# Changing a minibinder for an acyl-CoA thioester hydrolase

The target is a YbgC/YbaW family acyl-CoA thioester hydrolase from Rikenellaceae.

Target sequence: MLNGNQYYMITTPIQLRFNDIDIQGHMYNGQYQHIFDLGKNEYFERVLGIEHMDGEQTVVTASSTTNFYVPVGMKDSIVIRTSIERVGTKSFTVFQQMVDRNTGTVKADSRTVLVGWNAVAKESFSIPDQWREKIEREEHFTE

Starting binder: SYFVLIDIQNYGGEYYYYFIIKDLDTGEVYVIEGDIDLDDFYDDDDDDFNFDKLFDIVEKLLEQ

Here is the predicted structure of the unmutated complex.
Amino acid sequence: MLNGNQYYMITTPIQLRFNDIDIQGHMYNGQYQHIFDLGKNEYFERVLGIEHMDGEQTVVTASSTTNFYVPVGMKDSIVIRTSIERVGTKSFTVFQQMVDRNTGTVKADSRTVLVGWNAVAKESFSIPDQWREKIEREEHFTE
Amino acid sequence: SYFVLIDIQNYGGEYYYYFIIKDLDTGEVYVIEGDIDLDDFYDDDDDDFNFDKLFDIVEKLLEQ
């Protein structure tokens, strides 16, 4: 079935820094999620209109799954692609790829389960209808 | 009062699983390695992450 769309993910160019790279010329494993988070921040700003989440309406990470395919080196031209692949009642799953824009090679990908969290009350909350509607519109959920 | 993050890392088919637990009262952080089946933490009928199970596991892990 042709739906007439190209599927574009929010794309975030990344400037690698010397401190992101270990002595063997590879990105430290601990830096991957920090760099993925830059993509998440851009997604939240562009799609949800949120520049900064406050304590009563924030998110926390419940789960992070990272697949490492090819090490990232200092000479790679890295972009982060970010999408949301699922929205549940109190959680949503962010799917991200770390891609070398020159070769198209996916160096790593990540799935992060984020949960609506009220840090003042210390309890989860249901994903607001406003967030859900904007995500569903951006991601073109059909079901 | 604990926050728990499930961290799964896959290096070419070799999986590493961690519970990262932060005591919200003291600020202490604990890392516990172990096999984790992420499907065990989702509700089948609404495909949502099950927080009650996560908190139950934290309490059991910290009683040891």
């Amino acid at each position: 079935m042709l739906n007439g769309n190209q599927y574009y993910m929010i794309t975030t160019p990344i400037q690698l820094r010397f401190n992101d790279i270990d002595i063997q010329g590879h990105m430290y494993n601990g830096q991957y999620q920090h760099i993925f988070d830059l993509g998440k921040n851009e997604y939240f700003e562009r799609v949800l209109g949120i520049e900064h989440m406050d304590g009563e309406q924030t998110v926390v990470t419940a789960s992070s799954t990272t697949n490492f395919y090819v090490p990232v080196g200092m000479k790679d031209s890295i972009v982060i692609r970010t999408s949301i692949e699922r929205v549940g009642t109190k959680s949503f799953t962010v799917f991200q790829q770390m891609v070398d824009r020159n070769t198209g090679t996916v160096k790593a990908d990540s799935r992060t389960v984020l949960v609506g969290w009220n840090a003042v009350a210390k309890e989860s909350f249901s994903i607001p209808d406003q967030w859900r509607e904007k995500i569903e519109r951006e991601e073109h959920f059909t079901e | 009062s604990y926050f728990v993050l499930i961290d799964i890392q896959n290096y070419g088919g070799e999986y590493y699983y961690y519970f990262i637990i932060k005591d919200l009262d003291t600020g202490e952080v604990y890392v516990i390695e172990g096999d984790i089946d992420l499907d065990d933490f989702y509700d089948d009928d609404d495909d949502d992450f099950n927080f009650d199970k996560l908190f139950d596991i934290v309490e059991k892990l910290l009683e040891q």

All structures and binding outcomes here are computed predictions, with no affinity measurements behind them.

## Mutant 1

Q: The binder's strand residue Asp7 grazes target Ser64. In a binder loop, Asp47's backbone hydrogen-bonds to target Arg86, and Asp48 to target Ser91 and the Thr89 and Lys90 backbone. What do D7R, D47T and D48L do?

A: Predicted affinity is far lower, with no reliable placement on the target. Leucine cannot make Asp48's side-chain hydrogen bonds, which may contribute.

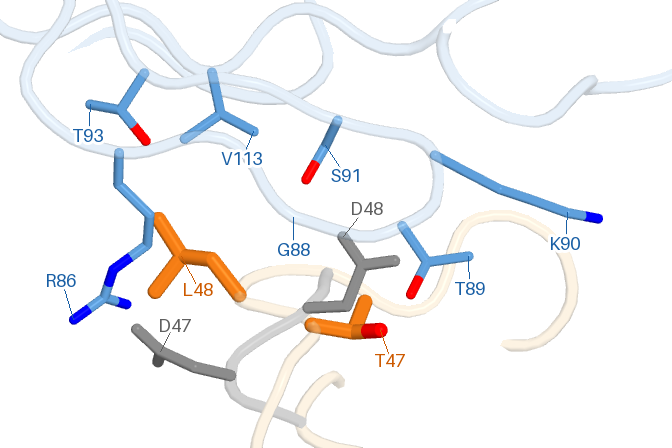
D48L and D47T near target Arg86 and Thr89 to Ser91, with old side chains gray, new ones orange and target residues blue. Throughout, dashed lines are the polar contacts of just the one model drawn; only those that persist from model to model count as bonds in the text.

## Mutant 2

Q: Binder Ile6 and Ile8 pair backbones with target strand residues Ala62, Ser64 and Thr66, while binder Lys22 has no lasting contact. How do I6L, I8T and K22L fare?

A: They score far below the baseline, still the starting design. No dependable complex emerges to show why.

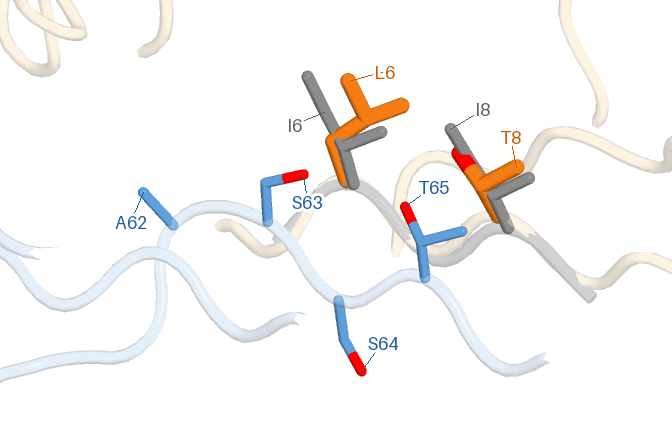
I8T and I6L beside target Ala62 to Thr65.

## Mutant 3

Q: Binder Ile8 rests on target Thr65, binder Gln9 on target Phe68, and the binder's loop residue Leu38 skims target Ser63 and Thr65. What about I8M, Q9M and L38K?

A: By the model, binding is much less likely, and its geometry uncertain. Flexible methionine may support the strand less well than isoleucine.

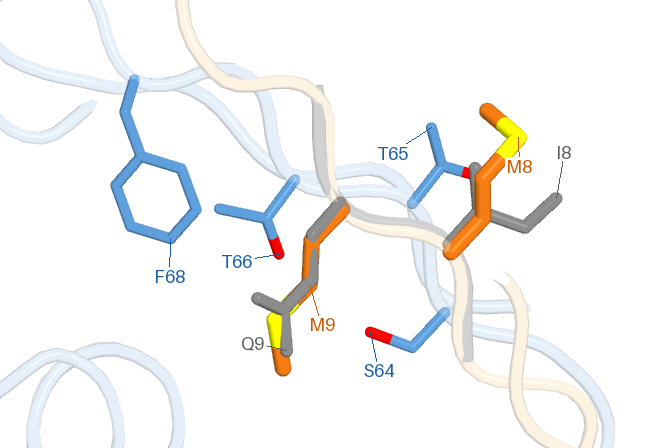
I8M and Q9M with target Ser64 to Thr66 and Phe68.

## Mutant 4

Q: Binder Leu5 lies against target Thr61 to Ser63, and binder Asn10 hydrogen-bonds to target Asn67 and the Thr66 and Phe68 backbone. What if L5V and N10R accompany D48L?

A: Predicted affinity drops steeply, and no clear binding position remains. Losing two short hydrogen-bonding side chains is a plausible cause.

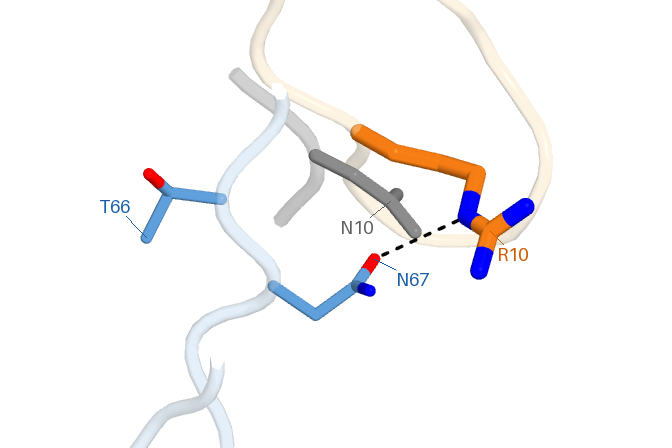
N10R beside target Thr66 and Asn67.

## Mutant 5

Q: Binder Ile6 leans on target Ser63, binder Asp7 brushes target Ser64, and the binder's loop residue Tyr42 just reaches target Arg86 and Val113. What follows I6M, D7S and Y42E?

A: The mutant scores far below the baseline and finds no convincing fit. Isoleucine's strand-favoring shape may be missed.

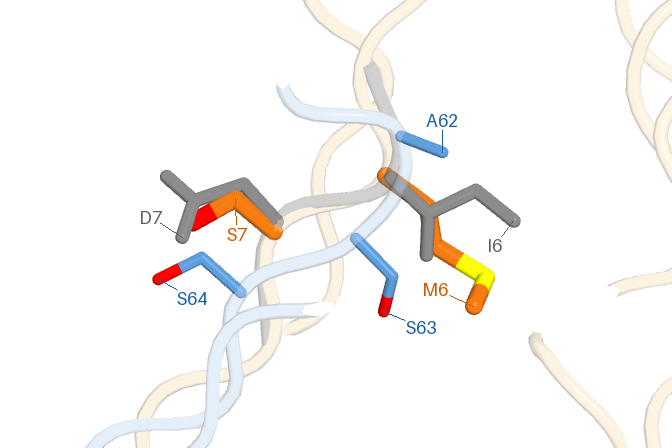
I6M and D7S along target Ala62 to Ser64.

## Mutant 6

Q: Binder Leu5 covers target Thr61 to Ser63, while binder Asp7 hardly meets target Ser64. How do L5R and D7E compare?

A: Predicted affinity is higher, and this becomes the baseline. Binder Arg5 keeps target Thr61 and Ala62, binder Glu7 stays peripheral, and binder Phe51 leaves target Val115. Arginine's long stem can pack while its charge stays solvated, but the contacts do not explain the gain.

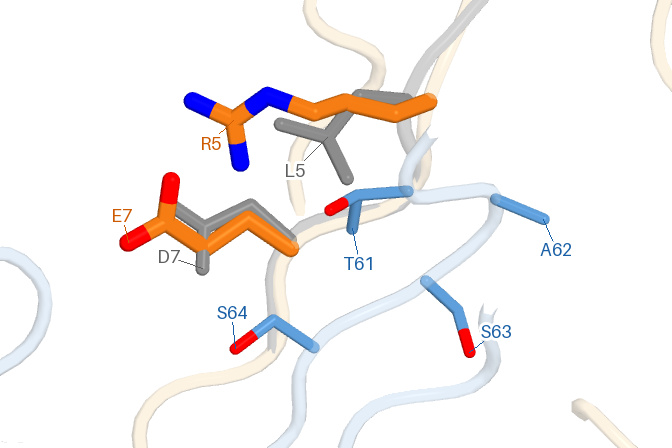
L5R and D7E along target Thr61 to Ser64.

## Mutant 7

Q: Binder Tyr11 hydrogen-bonds to target Asn29 and touches target Phe68. In the binder's helix, Phe51 meets target Ala62, as Leu54 faintly does. What comes of Y11L, F51Y and L54A?

A: The model makes binding far less likely. Binder Tyr51 reaches target Val115 and binder Tyr42 bonds to target Ser63, but binder Leu11 loses target Asn29, binder Ala54 disengages, and binder Phe49 leaves target Val113. The lost hydrogen bond may matter.

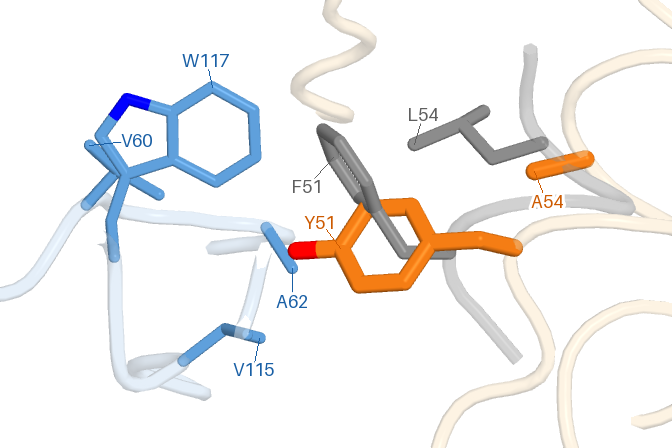
F51Y and L54A near target Val60, Ala62, Val115 and Trp117.

## Mutant 8

Q: Binder Arg5 and Ile6 line target Thr61 to Ser64, and binder Asp47 now only grazes target Arg86. Where do R5W, I6Y and D47L land?

A: They score far below the baseline, without a trustworthy complex. Two bulky rings might crowd the paired strands.

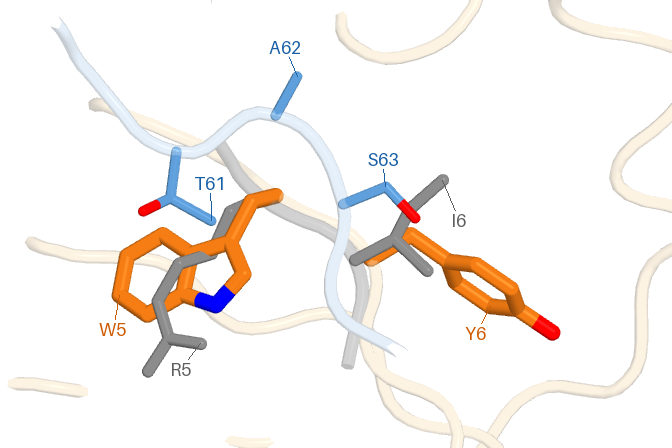
I6Y and R5W by target Thr61 to Ser63.

## Mutant 9

Q: Binder Gln9 contacts target Phe68, and binder Leu38 lightly meets target Ser63 and Thr65. What do Q9F and L38P bring?

A: Predicted affinity is much lower. Binder Phe9 touches both Thr66 and Phe68 of the target, while binder Pro38 has no stable contact. Rigid proline may distort its loop.

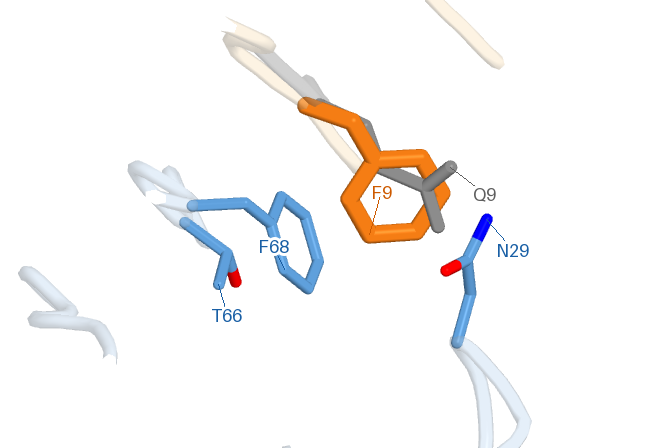
Q9F among target Asn29, Thr66 and Phe68.

## Mutant 10

Q: Binder Ile6 and Ile8 sit against target Ser63 and Thr65, respectively. What happens with just I6L and I8T?

A: The pair scores below the baseline. Both positions keep their contacts, and binder Phe49 gains target Ser63, so the cost may lie in subtler packing or strand preference.

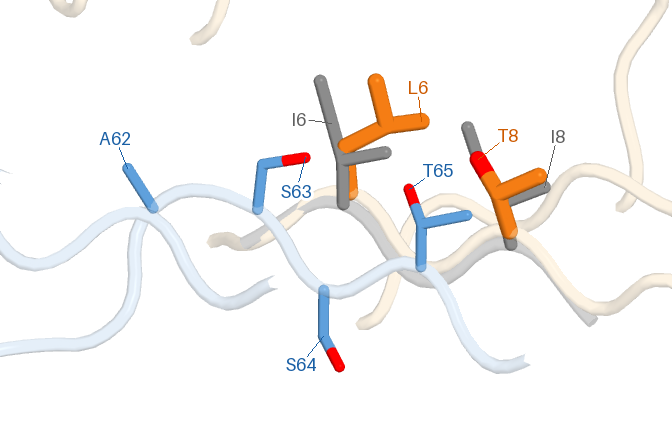
I6L and I8T facing target Ala62 to Thr65.

## Mutant 11

Q: Binder Ile6 pairs with the target strand, binder Asp47 skims target Arg86, and binder Asp48 bonds to the target's Thr89 and Lys90 backbone. How about I6Y, D47H and D48Q?

A: Binding is far less likely by the model, which cannot settle on a placement. Neutral glutamine may suit those backbone groups less than aspartate, though the other changes could also contribute.

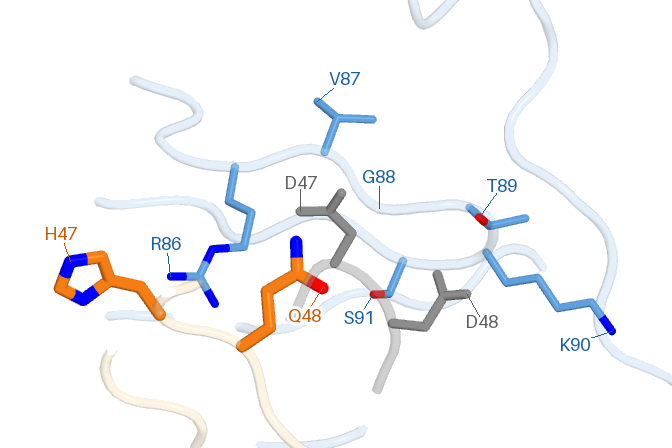
D48Q and D47H laid onto the earlier design's pose, near target Arg86 to Ser91.

## Mutant 12

Q: Binder Phe3 and Ile8, on the strand, and Phe51, on the helix, touch target Val60, Thr65 and Ala62, respectively. What results from F3L, I8T and F51Y?

A: This mutant scores above the baseline and replaces it. Binder Leu3 and Tyr51 both contact target Val60 and Trp117, binder Thr8 preserves the pairing, and binder Phe49 adds target Ser63. Fuller coverage of the hydrophobic patch probably helps, though no single change can be credited.

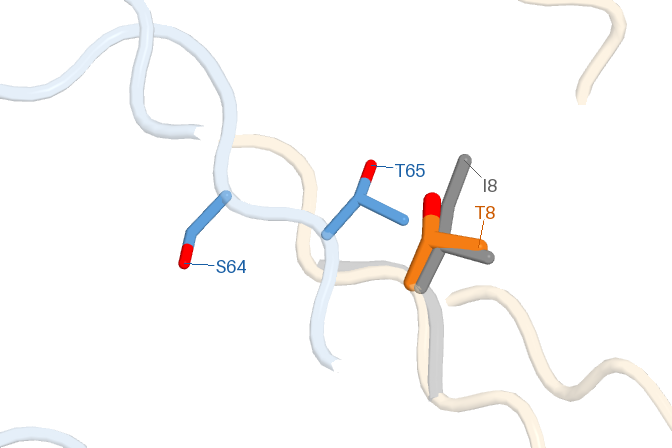
I8T beside target Ser64 and Thr65.

## Mutant 13

Q: Binder Ile6 still rests on target Ser63, and binder Tyr42 brushes target Val113. What is the effect of I6L and Y42F?

A: Predicted affinity is lower. Binder Leu6 retains the contacts, and binder Phe42 settles against target Arg86. Leucine lacks isoleucine's beta branch and may steady the strand less.

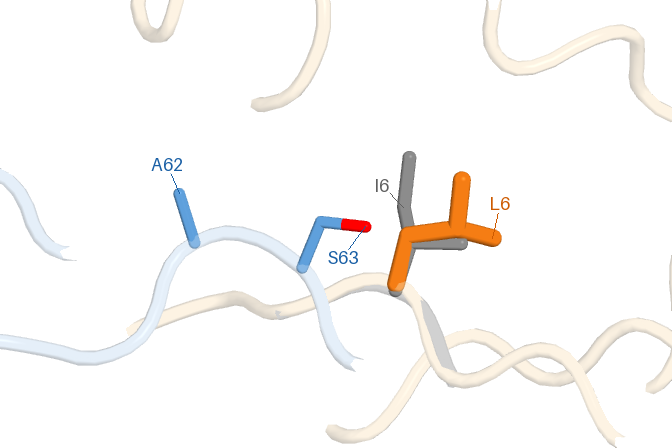
I6L next to target Ala62 and Ser63.

## Mutant 14

Q: Binder Ile6 and Asn10 both pair with the target strand, the latter also bonding to target Asn67. How do I6L and N10D do?

A: They score far below the baseline. Backbone pairing survives, but binder Asp10 loses the hydrogen bond to target Asn67, perhaps because aspartate lacks asparagine's side-chain donor.

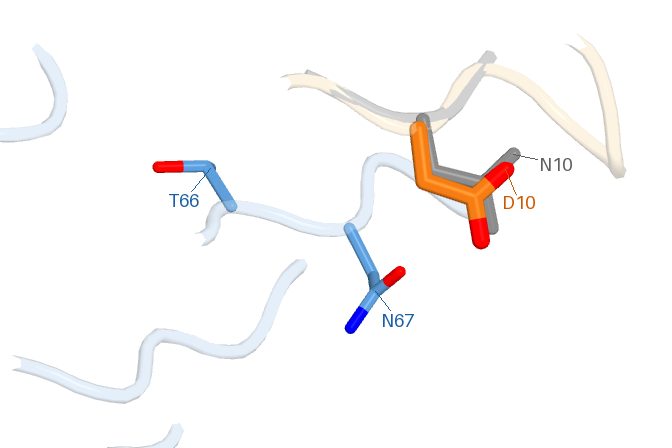
N10D with target Thr66 and Asn67.

## Mutant 15

Q: The binder's Tyr17, on its second strand, and Ile57, on its helix, make no consistent target contact, while its Tyr42 grazes target Val113. What about Y17H, Y42F and I57V?

A: By the model, binding is more likely, so all three enter the baseline. Binder His17 and Val57 stay off the interface, binder Phe42 skims target Arg86 and Val113, and binder Phe49 loses target Ser63. These contacts leave the gain unexplained.

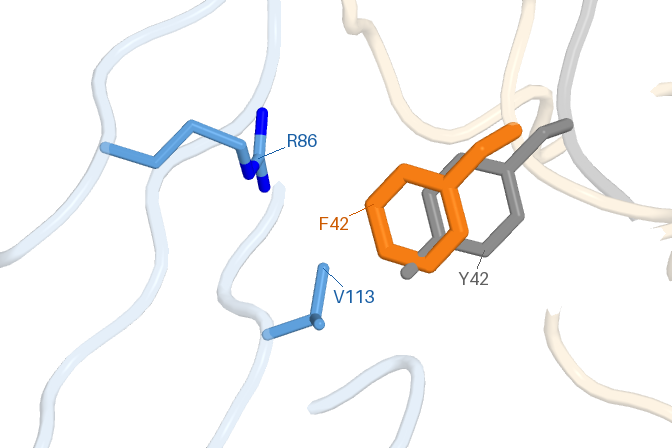
Y42F near target Arg86 and Val113.

## Mutant 16

Q: Binder Ile6 touches target Ser63, binder Asp47 lies against target Arg86 with a backbone hydrogen bond, and the binder's helical Leu61 has no regular target partner. What follows I6L, D47E and L61A?

A: Predicted affinity is far lower. Binder Leu6 stays paired but loses target Ser63, which binder Phe49 picks up. Binder Glu47 scarcely reaches target Arg86, and binder Ala61 remains apart. A looser loop grip may contribute.

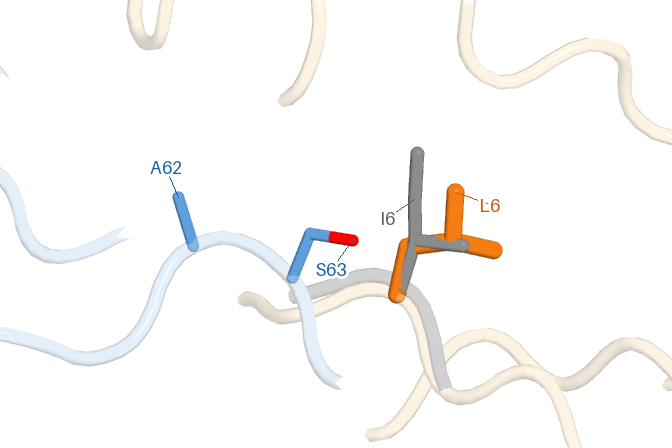
I6L alongside target Ala62 and Ser63.

## What the predictions favor

Mutant 15 is the best overall, carrying F3L, L5R, D7E, I8T, Y17H, Y42F, F51Y and I57V. It scores far above the start, with a confidently predicted interface.

Final binder: SYLVRIETQNYGGEYYHYFIIKDLDTGEVYVIEGDIDLDDFFDDDDDDFNYDKLFDVVEKLLEQ

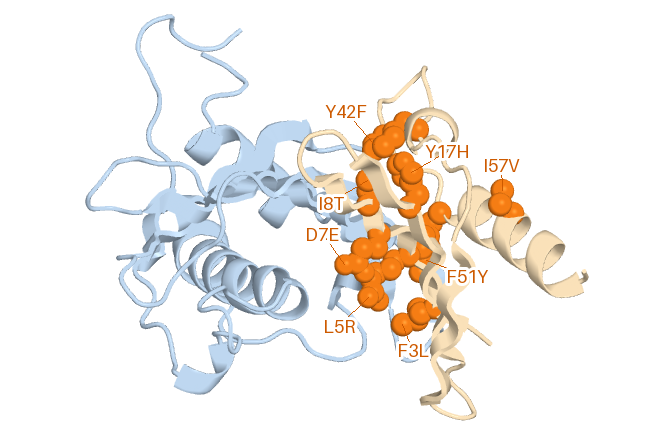
The final complex, target pale blue and binder pale orange, with side chains that differ from the start as orange spheres.

The predictions favor a binder strand whose positions 6, 8 and 10 pair with target Ala62 to Phe68. The preferred side chains are isoleucine at 6, beta-branched threonine or isoleucine at 8, and asparagine at 10, with binder Tyr11 hydrogen-bonding to target Asn29.

Alongside, binder Leu3, Phe49 and Tyr51 supply aliphatic and aromatic cover for target Val60, Ala62, Val113, Val115 and Trp117. Short, acidic binder Asp46 to Asp48 hold target Arg86 and Gly88 to Ser91.

The predictions argue against replacing binder Ile6, Asn10, Tyr11, Asp47 or Asp48. Every mutant that does so scores lower, although each also carries other changes.